Nanobody edits at the surface of dihydrofolate reductase

The surface this nanobody covers on a gammaproteobacterial dihydrofolate reductase is formed by short helices and their neighbouring loops, with exposed charges lying beside a hydrophobic patch. Every structure and outcome described here is computed, and nothing has been measured.

Target sequence: MSVNYSLVAARSRNHIIGRDADIPWQVKGEQALFKKITLGGCLVMGRRTFESIGRPLPGRISIVVTRQNDYKPEGCLVAHDIEEGLKQAEASERPIFVIGGGELYAATLARAQRVHLTTIDLEVEGNVFFPQFPTDAFTCTHTEHFQSNHNYCYQIFDRNQTEVP

Starting nanobody: EVQLVESGGGLVQPGGSLRLSCAASGFRINVRLMSWVRQAPGKGLEWIGRIYGGGETYYNPSLKSLVTISRDNSKNTLYLQMNSLRAEDTATYYCATKGSRRYLPDAMDYWGQGTTVTVSS

Structure prediction before any mutation:
């Protein structure tokens, strides 16, 4: 796989990204940060993530990865596995962002060029986790702290040039 | 535009059963996360459960044995089956669909007007 892509995720301090059908926090400013990172890009997401959003995100191409044959959400492209999704995303010639959920993060982290990771200053109960981060494969190249109703820390991790998946 | 209309409420005896409906328009229920929520008189909102477009359901653990969420995609309609009803299940029942605020800075929640269920002998 030679497709360059980034992950974009928000997690709690205890690495939760979701609980059943919900994200277990609301943090002012985090969605503006997400928009700033991803605007103009091509988003690759799982079906359940798309369904929690409910429509294609403005200013971005949406690719929904699902094995369902007749799944045809308006305004979206559909792929039947992650490799097909990434190839469709590459054809767009836009920056590529994998935005969830947990299974997609787990399947794509090993080859990601960059990870945009926001850590919310909370510990929450949940059952969907961000995958264990391989710290020896990445270097943190940006750290920014935000104060809000819950404080959060935005980091960019770049894949080390000496690691090839 | 997006509209959600609940129906099927009414008076029911304790131990009875009732099926609520939520007719959706302006979007397809098989591509959005849908929820049932209730509000008893004088109380706050209580989440009942959710259903993904793919059919996966999740329930409030305290209500799990009493309720079933289903849908009919051809009628674009969501259902809530309630069994073994008790006086404390008296409430206004709403269906809803929510946009995730993480992804949409202008996300809007859509709610129906609700349907009232009264459990009384």
């Amino acid at each position: 796989m030679s497709v360059n892509y980034s992950l974009v995720a928000a997690r709690s301090r205890n690495h939760i990204i979701g609980r059943d059908a919900d994200i277990p926090w609301q943090v002012k400013g985090e969605q503006a940060l997400f928009k700033k990172i991803t605007l103009g890009g091509c988003l690759v997401m799982g079906r359940r993530t798309f369904e929690s959003i409910g429509r294609p995100l403005p200013g971005r191409i949406s690719i929904v990865v699902t094995r369902q044959n007749d799944y045809k959400p308006e305004g979206c492209l559909v792929a039947h596995d992650i490799e097909e999704g990434l190839k469709q995303a590459e054809a767009s010639e836009r920056p590529i962002f994998v935005i969830g959920g947990g299974e997609l993060y787990a399947a794509t982290l090993a080859r990601a060029q960059r990870v945009h990771l926001t850590t919310i200053d909370l510990e929450v109960e949940g059952n969907v986790f961000f995958p264990q981060f391989p710290t020896d494969a990445f270097t943190c190249t940006h750290t920014e702290h935000f104060q809000s109703n819950h404080n959060y820390c935005y980091q960019i991790f770049d894949r080390n040039q000496t690691e090839v998946p | 535009e997006v509209q959600l209309v609940e129906s099927g409420g009414g008076l029911v005896q304790p131990g009875g059963s009732l099926r609520l409906s939520c007719a959706a328009s302006g979007f397809r229920i098989n591509v959005r996360l849908m929820s049932w929520v209730r509000q008893a008189p004088g109380k706050g909102l209580e989440w009942i459960g959710r259903i993904y477009g793919g059919g996966e359901t999740y329930y409030n653990p305290s209500l799990k044995s009493l309720v079933t969420i289903s849908r009919d995609n051809s009628k674009n309609t969501l259902y809530l089956q309630m069994n073994s009803l008790r006086a404390e299940d008296t409430a206004t029942y709403y269906c809803a669909t929510k946009g995730s605020r993480r992804y949409l800075p202008d996300a809007m929640d859509y709610w129906g007007q609700g349907t009232t269920v009264t459990v009384s002998s």

Numbering runs sequentially along each chain, without an antibody scheme. At the start, the binder's CDR1 lies against target E51, G54, Y71 and P73. CDR2 meets the target's D20 to D22 loop and its helical R47, R48 and E51, while CDR3 reaches target I23, F34, I53 and L57 and forms salt bridges with E30 and R55. Each variant is built on and compared with the template, the best design so far.

1. With R to K at position 101, the variant outperforms the starting design in silico. Either side chain at this CDR3 site only grazes target Q26 and Q31, and the positive charge is retained. Elsewhere, binder Y58 gains packing against target A21, so the benefit may be indirect. K101 enters the template.

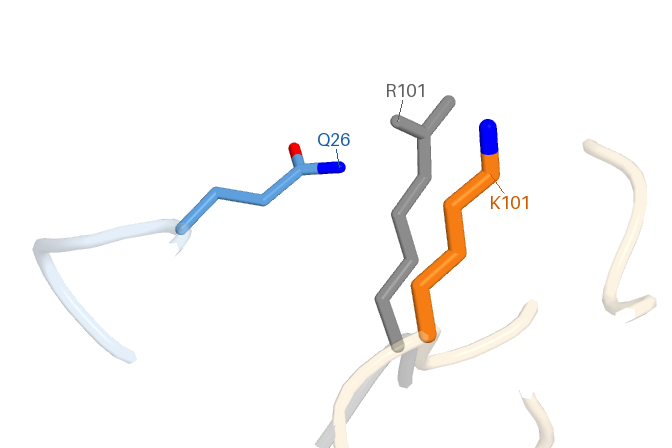
R to K at binder position 101 near target Q26, with the old side chain gray, the new one orange and the target blue. Only one of the repeated predictions is pictured each time, with dashes for its possible hydrogen bonds; the discussion ignores those that don't recur across predictions.

2. The edit is V to T at position 31, and the modelled interface deteriorates. In CDR1, V31 rests on target Y71 and P73, whereas T31 only brushes target F50, E51 and Y71. Replacing a methyl with a hydroxyl seems to loosen the packing in this template, although binder R102 gains contact with target F34. V31 stays.

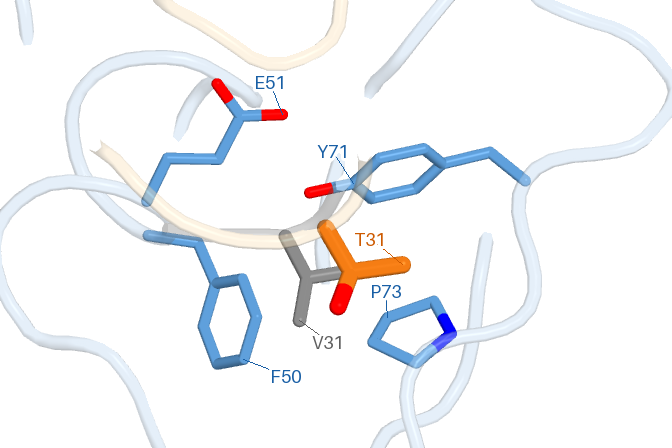
V to T at binder position 31, with target F50, E51, Y71 and P73.

3. Changing Y to Q at position 52 makes the variant underperform badly in silico. The CDR2 tyrosine packs against target A21, R48 and E51; with glutamine, the binder cannot be placed reliably. Glutamine can hydrogen bond, but probably cannot replace the broad face of the ring. The template is unchanged.

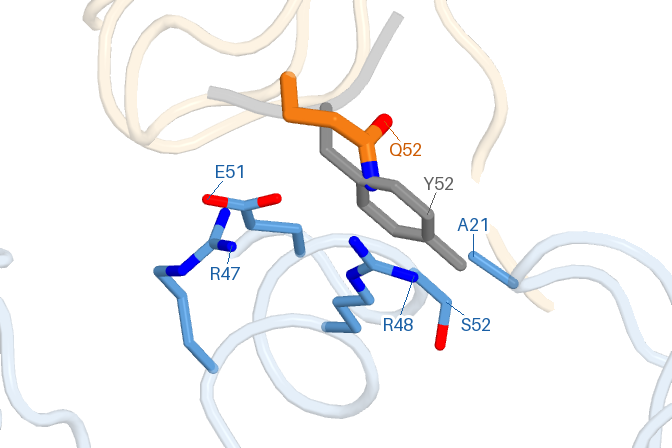
Y to Q at binder position 52, with target A21, R48 and E51.

4. This variant combines L to E at position 33 with P to D at position 105, and the modelled interface deteriorates sharply. L33 in CDR1 touches target A21 and shares a backbone hydrogen bond with target E51, while P105 in CDR3 leans on target Q31. No dependable pose emerges. Added negative charge near the target's acidic residues could be costly, as could freeing the loop from proline's constraint. Neither edit is kept.

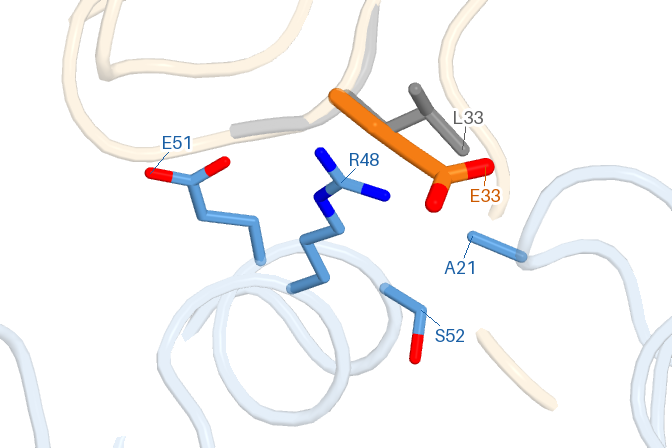
L to E at binder position 33, with target A21, R48, E51 and S52.

5. With Y to M at position 52, the variant underperforms by a wide margin in silico. The tyrosine's packing on target A21, R48 and E51 again gives way to an uncertain placement. Methionine is hydrophobic but slender and flexible, which suggests that hydrophobicity alone is insufficient here. Y52 remains.

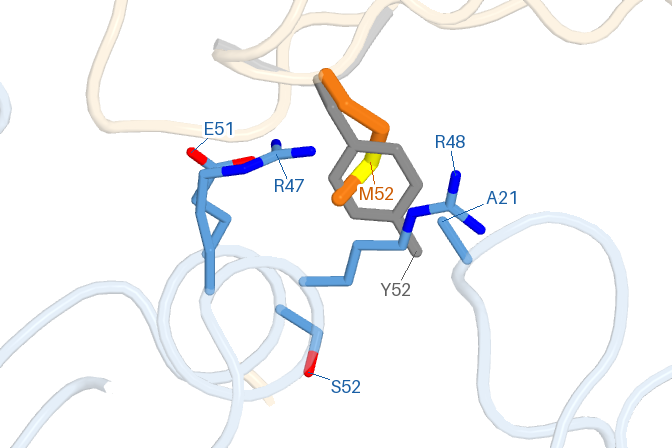
Y to M at binder position 52, with target A21, R48 and E51.

6. Y to D at position 58 comes with R to K at position 102, and the modelled interface deteriorates severely. In the template, CDR2's Y58 packs on target D20 and A21 and hydrogen bonds to R48; CDR3's R102 lies against target I23 and forms a salt bridge with E30. The variant has no trustworthy pose. Aspartate may be repelled by target D20, and lysine may lack arginine's reach, but the effects cannot be separated. Both edits are dropped.

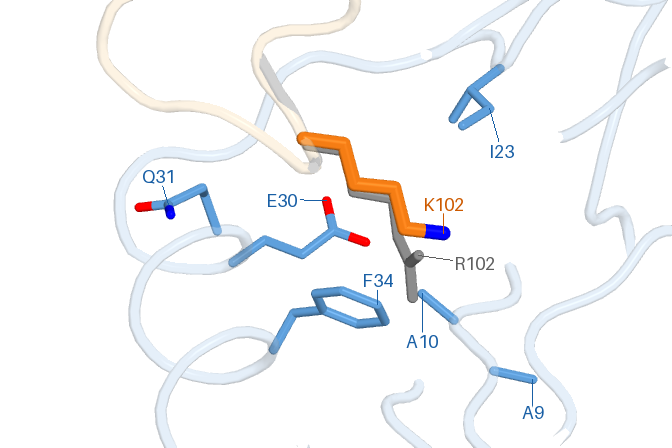
R to K at binder position 102, with target I23, E30, Q31 and F34.

7. Carrying N to Y at position 30 and Y to F at position 103, the variant greatly underperforms in silico. N30 in CDR1 scarcely reaches target E51 and Y71, whereas Y103 in CDR3 sits against target F34, I53 and L57. The edited binder's position is unresolved, so contacts cannot tell us whether added bulk or the lost hydroxyl matters more. The template stands.

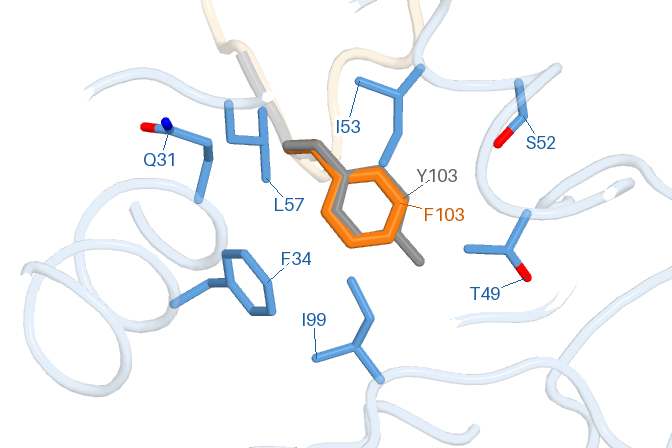
Y to F at binder position 103, with target F34, I53, L57 and I99.

8. After E to K at position 56 and L to I at position 104, the modelled interface deteriorates markedly. E56 in CDR2 forms salt bridges with target R47 and R48, and L104 in CDR3 packs on target I53, R55 and L57. The variant finds no convincing placement. Charge reversal beside the arginines is a plausible cause, though isoleucine's branching near the backbone could also disturb the fit. Neither edit carries forward.

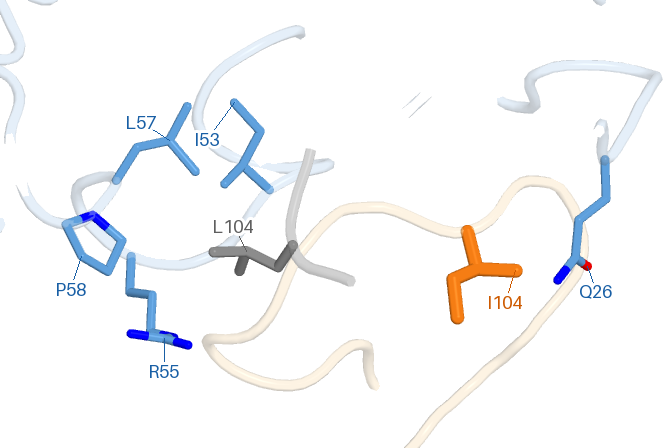
L to I at binder position 104, overlaid on the template's pose, with target I53, R55, L57 and P58.

9. The edit is G to L at position 54, and the modelled interface improves. This CDR2 glycine makes only glancing contact with target R47, E51 and Q68. Leucine packs against R47 and Q68, probably using the nonpolar stretches of their side chains, and binder L33 gains contact with target S52. L54 joins the template.

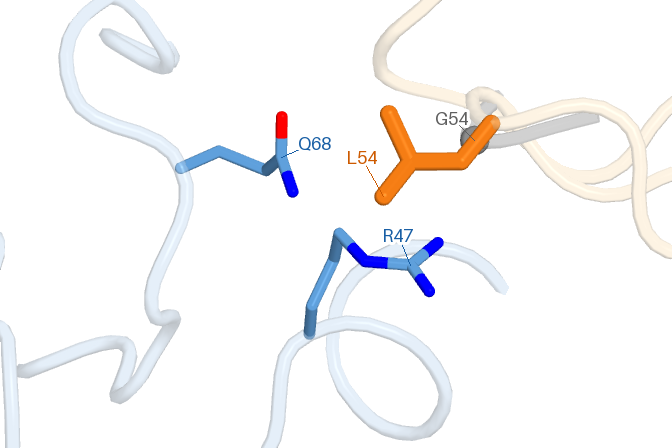
G to L at binder position 54, with target R47 and Q68.

10. With P to L at position 105, the variant performs about level with the template in silico. Leucine retains proline's contact with target Q31 and extends to A32, but neighbouring binder L104 loses its packing on target P58. The gain and loss may cancel. The template keeps P105.

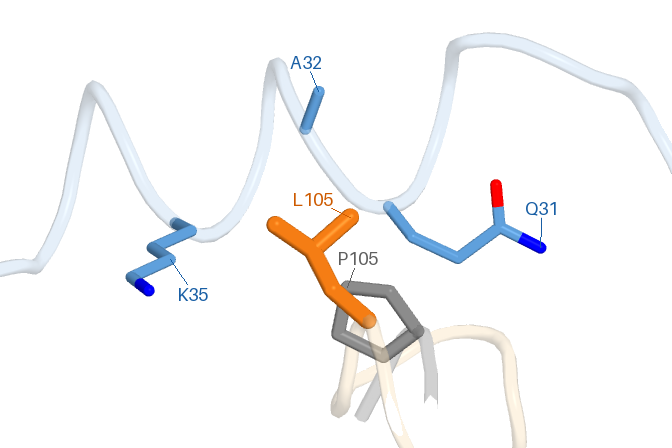
P to L at binder position 105, with target Q31, A32 and K35.

11. Pairing N to G at position 30 with M to K at position 108 gives a variant that outperforms the template in silico. Glycine, like asparagine, only skims target E51 and Y71, and neither residue at CDR3 position 108 contacts the target consistently. The contacts do not explain the gain, and neither edit can be credited alone. Both are carried forward.

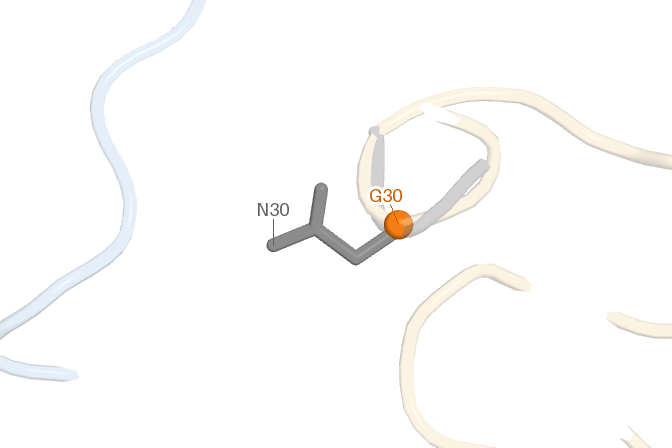
N to G at binder position 30, with no target residue near enough to draw.

12. With L to E at position 33 and K to R at position 101, the modelled interface deteriorates. E33 keeps the backbone bond to target E51 and the packing on S52, adding a hydrogen bond to S52 but losing A21. R101 packs on target I23, where lysine only grazed Q26 and Q31. As the pose shifts, binder Y58 trades packing on target A21 for R48, binder D106 gains a salt bridge to target R60, and binder Y103 leaves target I53 and L57 for E30. The new polar contacts apparently fail to repay the lost hydrophobic packing. Both edits are discarded.

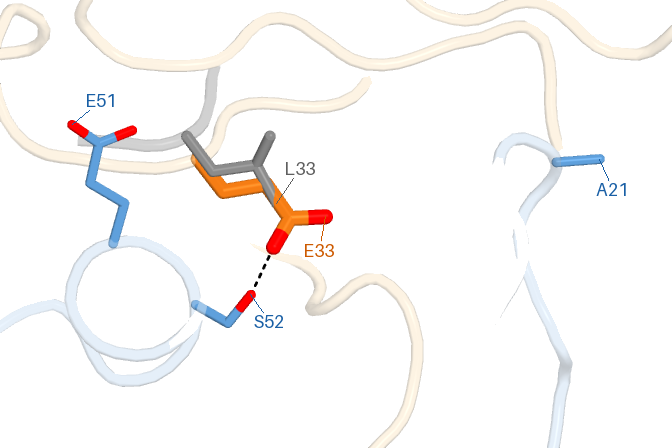
L to E at binder position 33, with target A21, E51 and S52.

13. The variant with G to V at position 30 and L to H at position 104 underperforms heavily in silico. Position 30 stays at the fringe of target E51 and Y71. L104 packs on target R55, L57 and P58, but histidine merely brushes target Q31, and the binder moves. Losing that nonpolar contact is the likelier cause, although the edits are not tested separately. The template is retained.

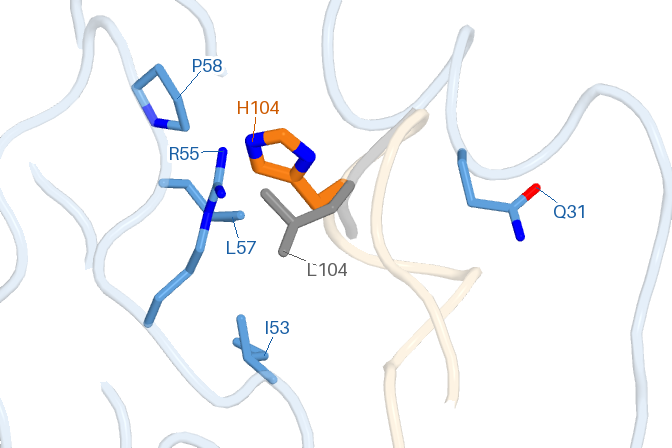
L to H at binder position 104, with target Q31, R55, L57 and P58.

14. V to T at position 31 is combined with P to L at position 105, and the modelled interface improves. This time T31 preserves valine's packing on target Y71 and P73, while L105 extends beyond target Q31 to A32 and K35 along the helix. Singly, on earlier templates, the first edit underperformed and the second made little difference, so the benefit seems to depend on their pairing or on the intervening edits. Both enter the template.

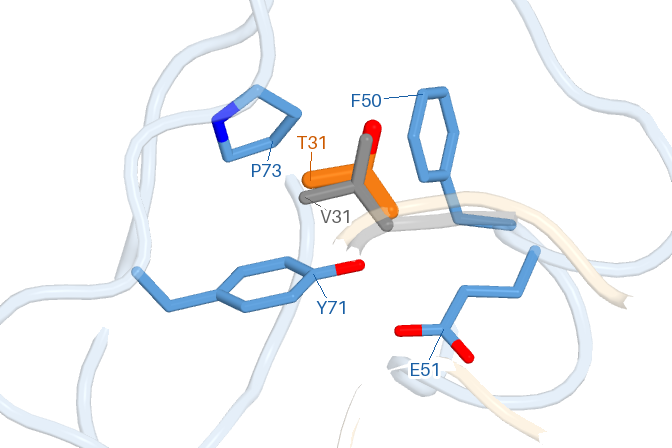
V to T at binder position 31, with target F50, E51, Y71 and P73.

15. With Y to V at position 52, the variant underperforms severely in silico. Tyrosine spans target A21, R48 and E51, while valine leaves the binder without a credible pose. As with glutamine and methionine, the likely problem is the loss of a large, flat side chain. Y52 stays.

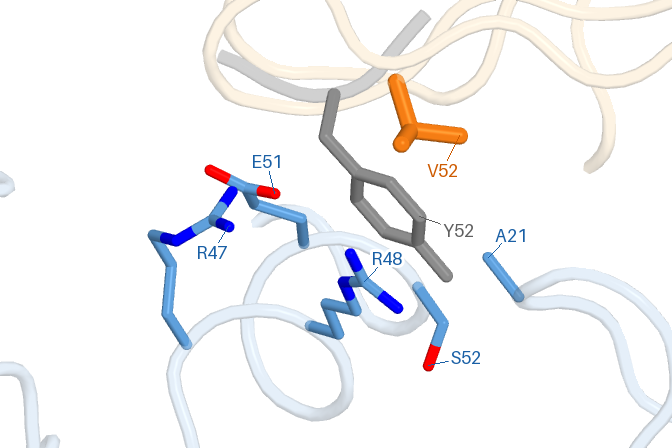
Y to V at binder position 52, with target A21, R48 and E51.

The best design is variant 14, which far outperforms the starting nanobody in silico and has a confidently predicted interface. It differs from the start at G30, T31, L54, K101, L105 and K108.

Final sequence: EVQLVESGGGLVQPGGSLRLSCAASGFRIGTRLMSWVRQAPGKGLEWIGRIYGLGETYYNPSLKSLVTISRDNSKNTLYLQMNSLRAEDTATYYCATKGSKRYLLDAKDYWGQGTTVTVSS

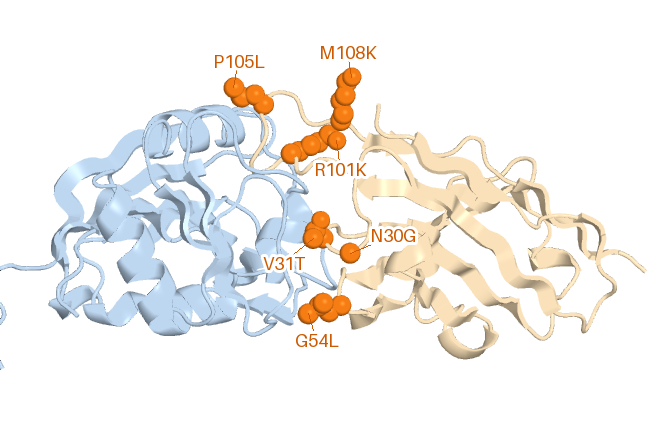
The whole final complex, with the target pale blue, the binder pale orange and side chains that differ from the start as orange spheres.

Against this target, the predictions favor aromatic and aliphatic packing bordered by matched charges. In CDR2, the clearest preferences are tyrosine at binder position 52, over target A21, R48 and E51, and leucine at position 54, against target R47 and Q68. Around them, binder R50 pairs with target D22, binder E56 with target R47 and R48, and binder Y58 hydrogen bonds to target R48. The backbones of binder L33 and G53 hold target E51.

In CDR3, the favored arrangement places binder Y103 and L104 on the hydrophobic surface around target L57, with binder R102 and D106 paired to target E30 and R55 respectively. Lysine is preferred to arginine at position 101, while binder T31 and L105 help only in context.

The predictions argue most directly against replacing Y52 with a smaller, nonaromatic residue. Less firmly, because the evidence comes from paired edits, they discourage acids at binder positions 33, 58 and 105, a positive charge at 56, bulk at 30, and even conservative changes at 102 to 104.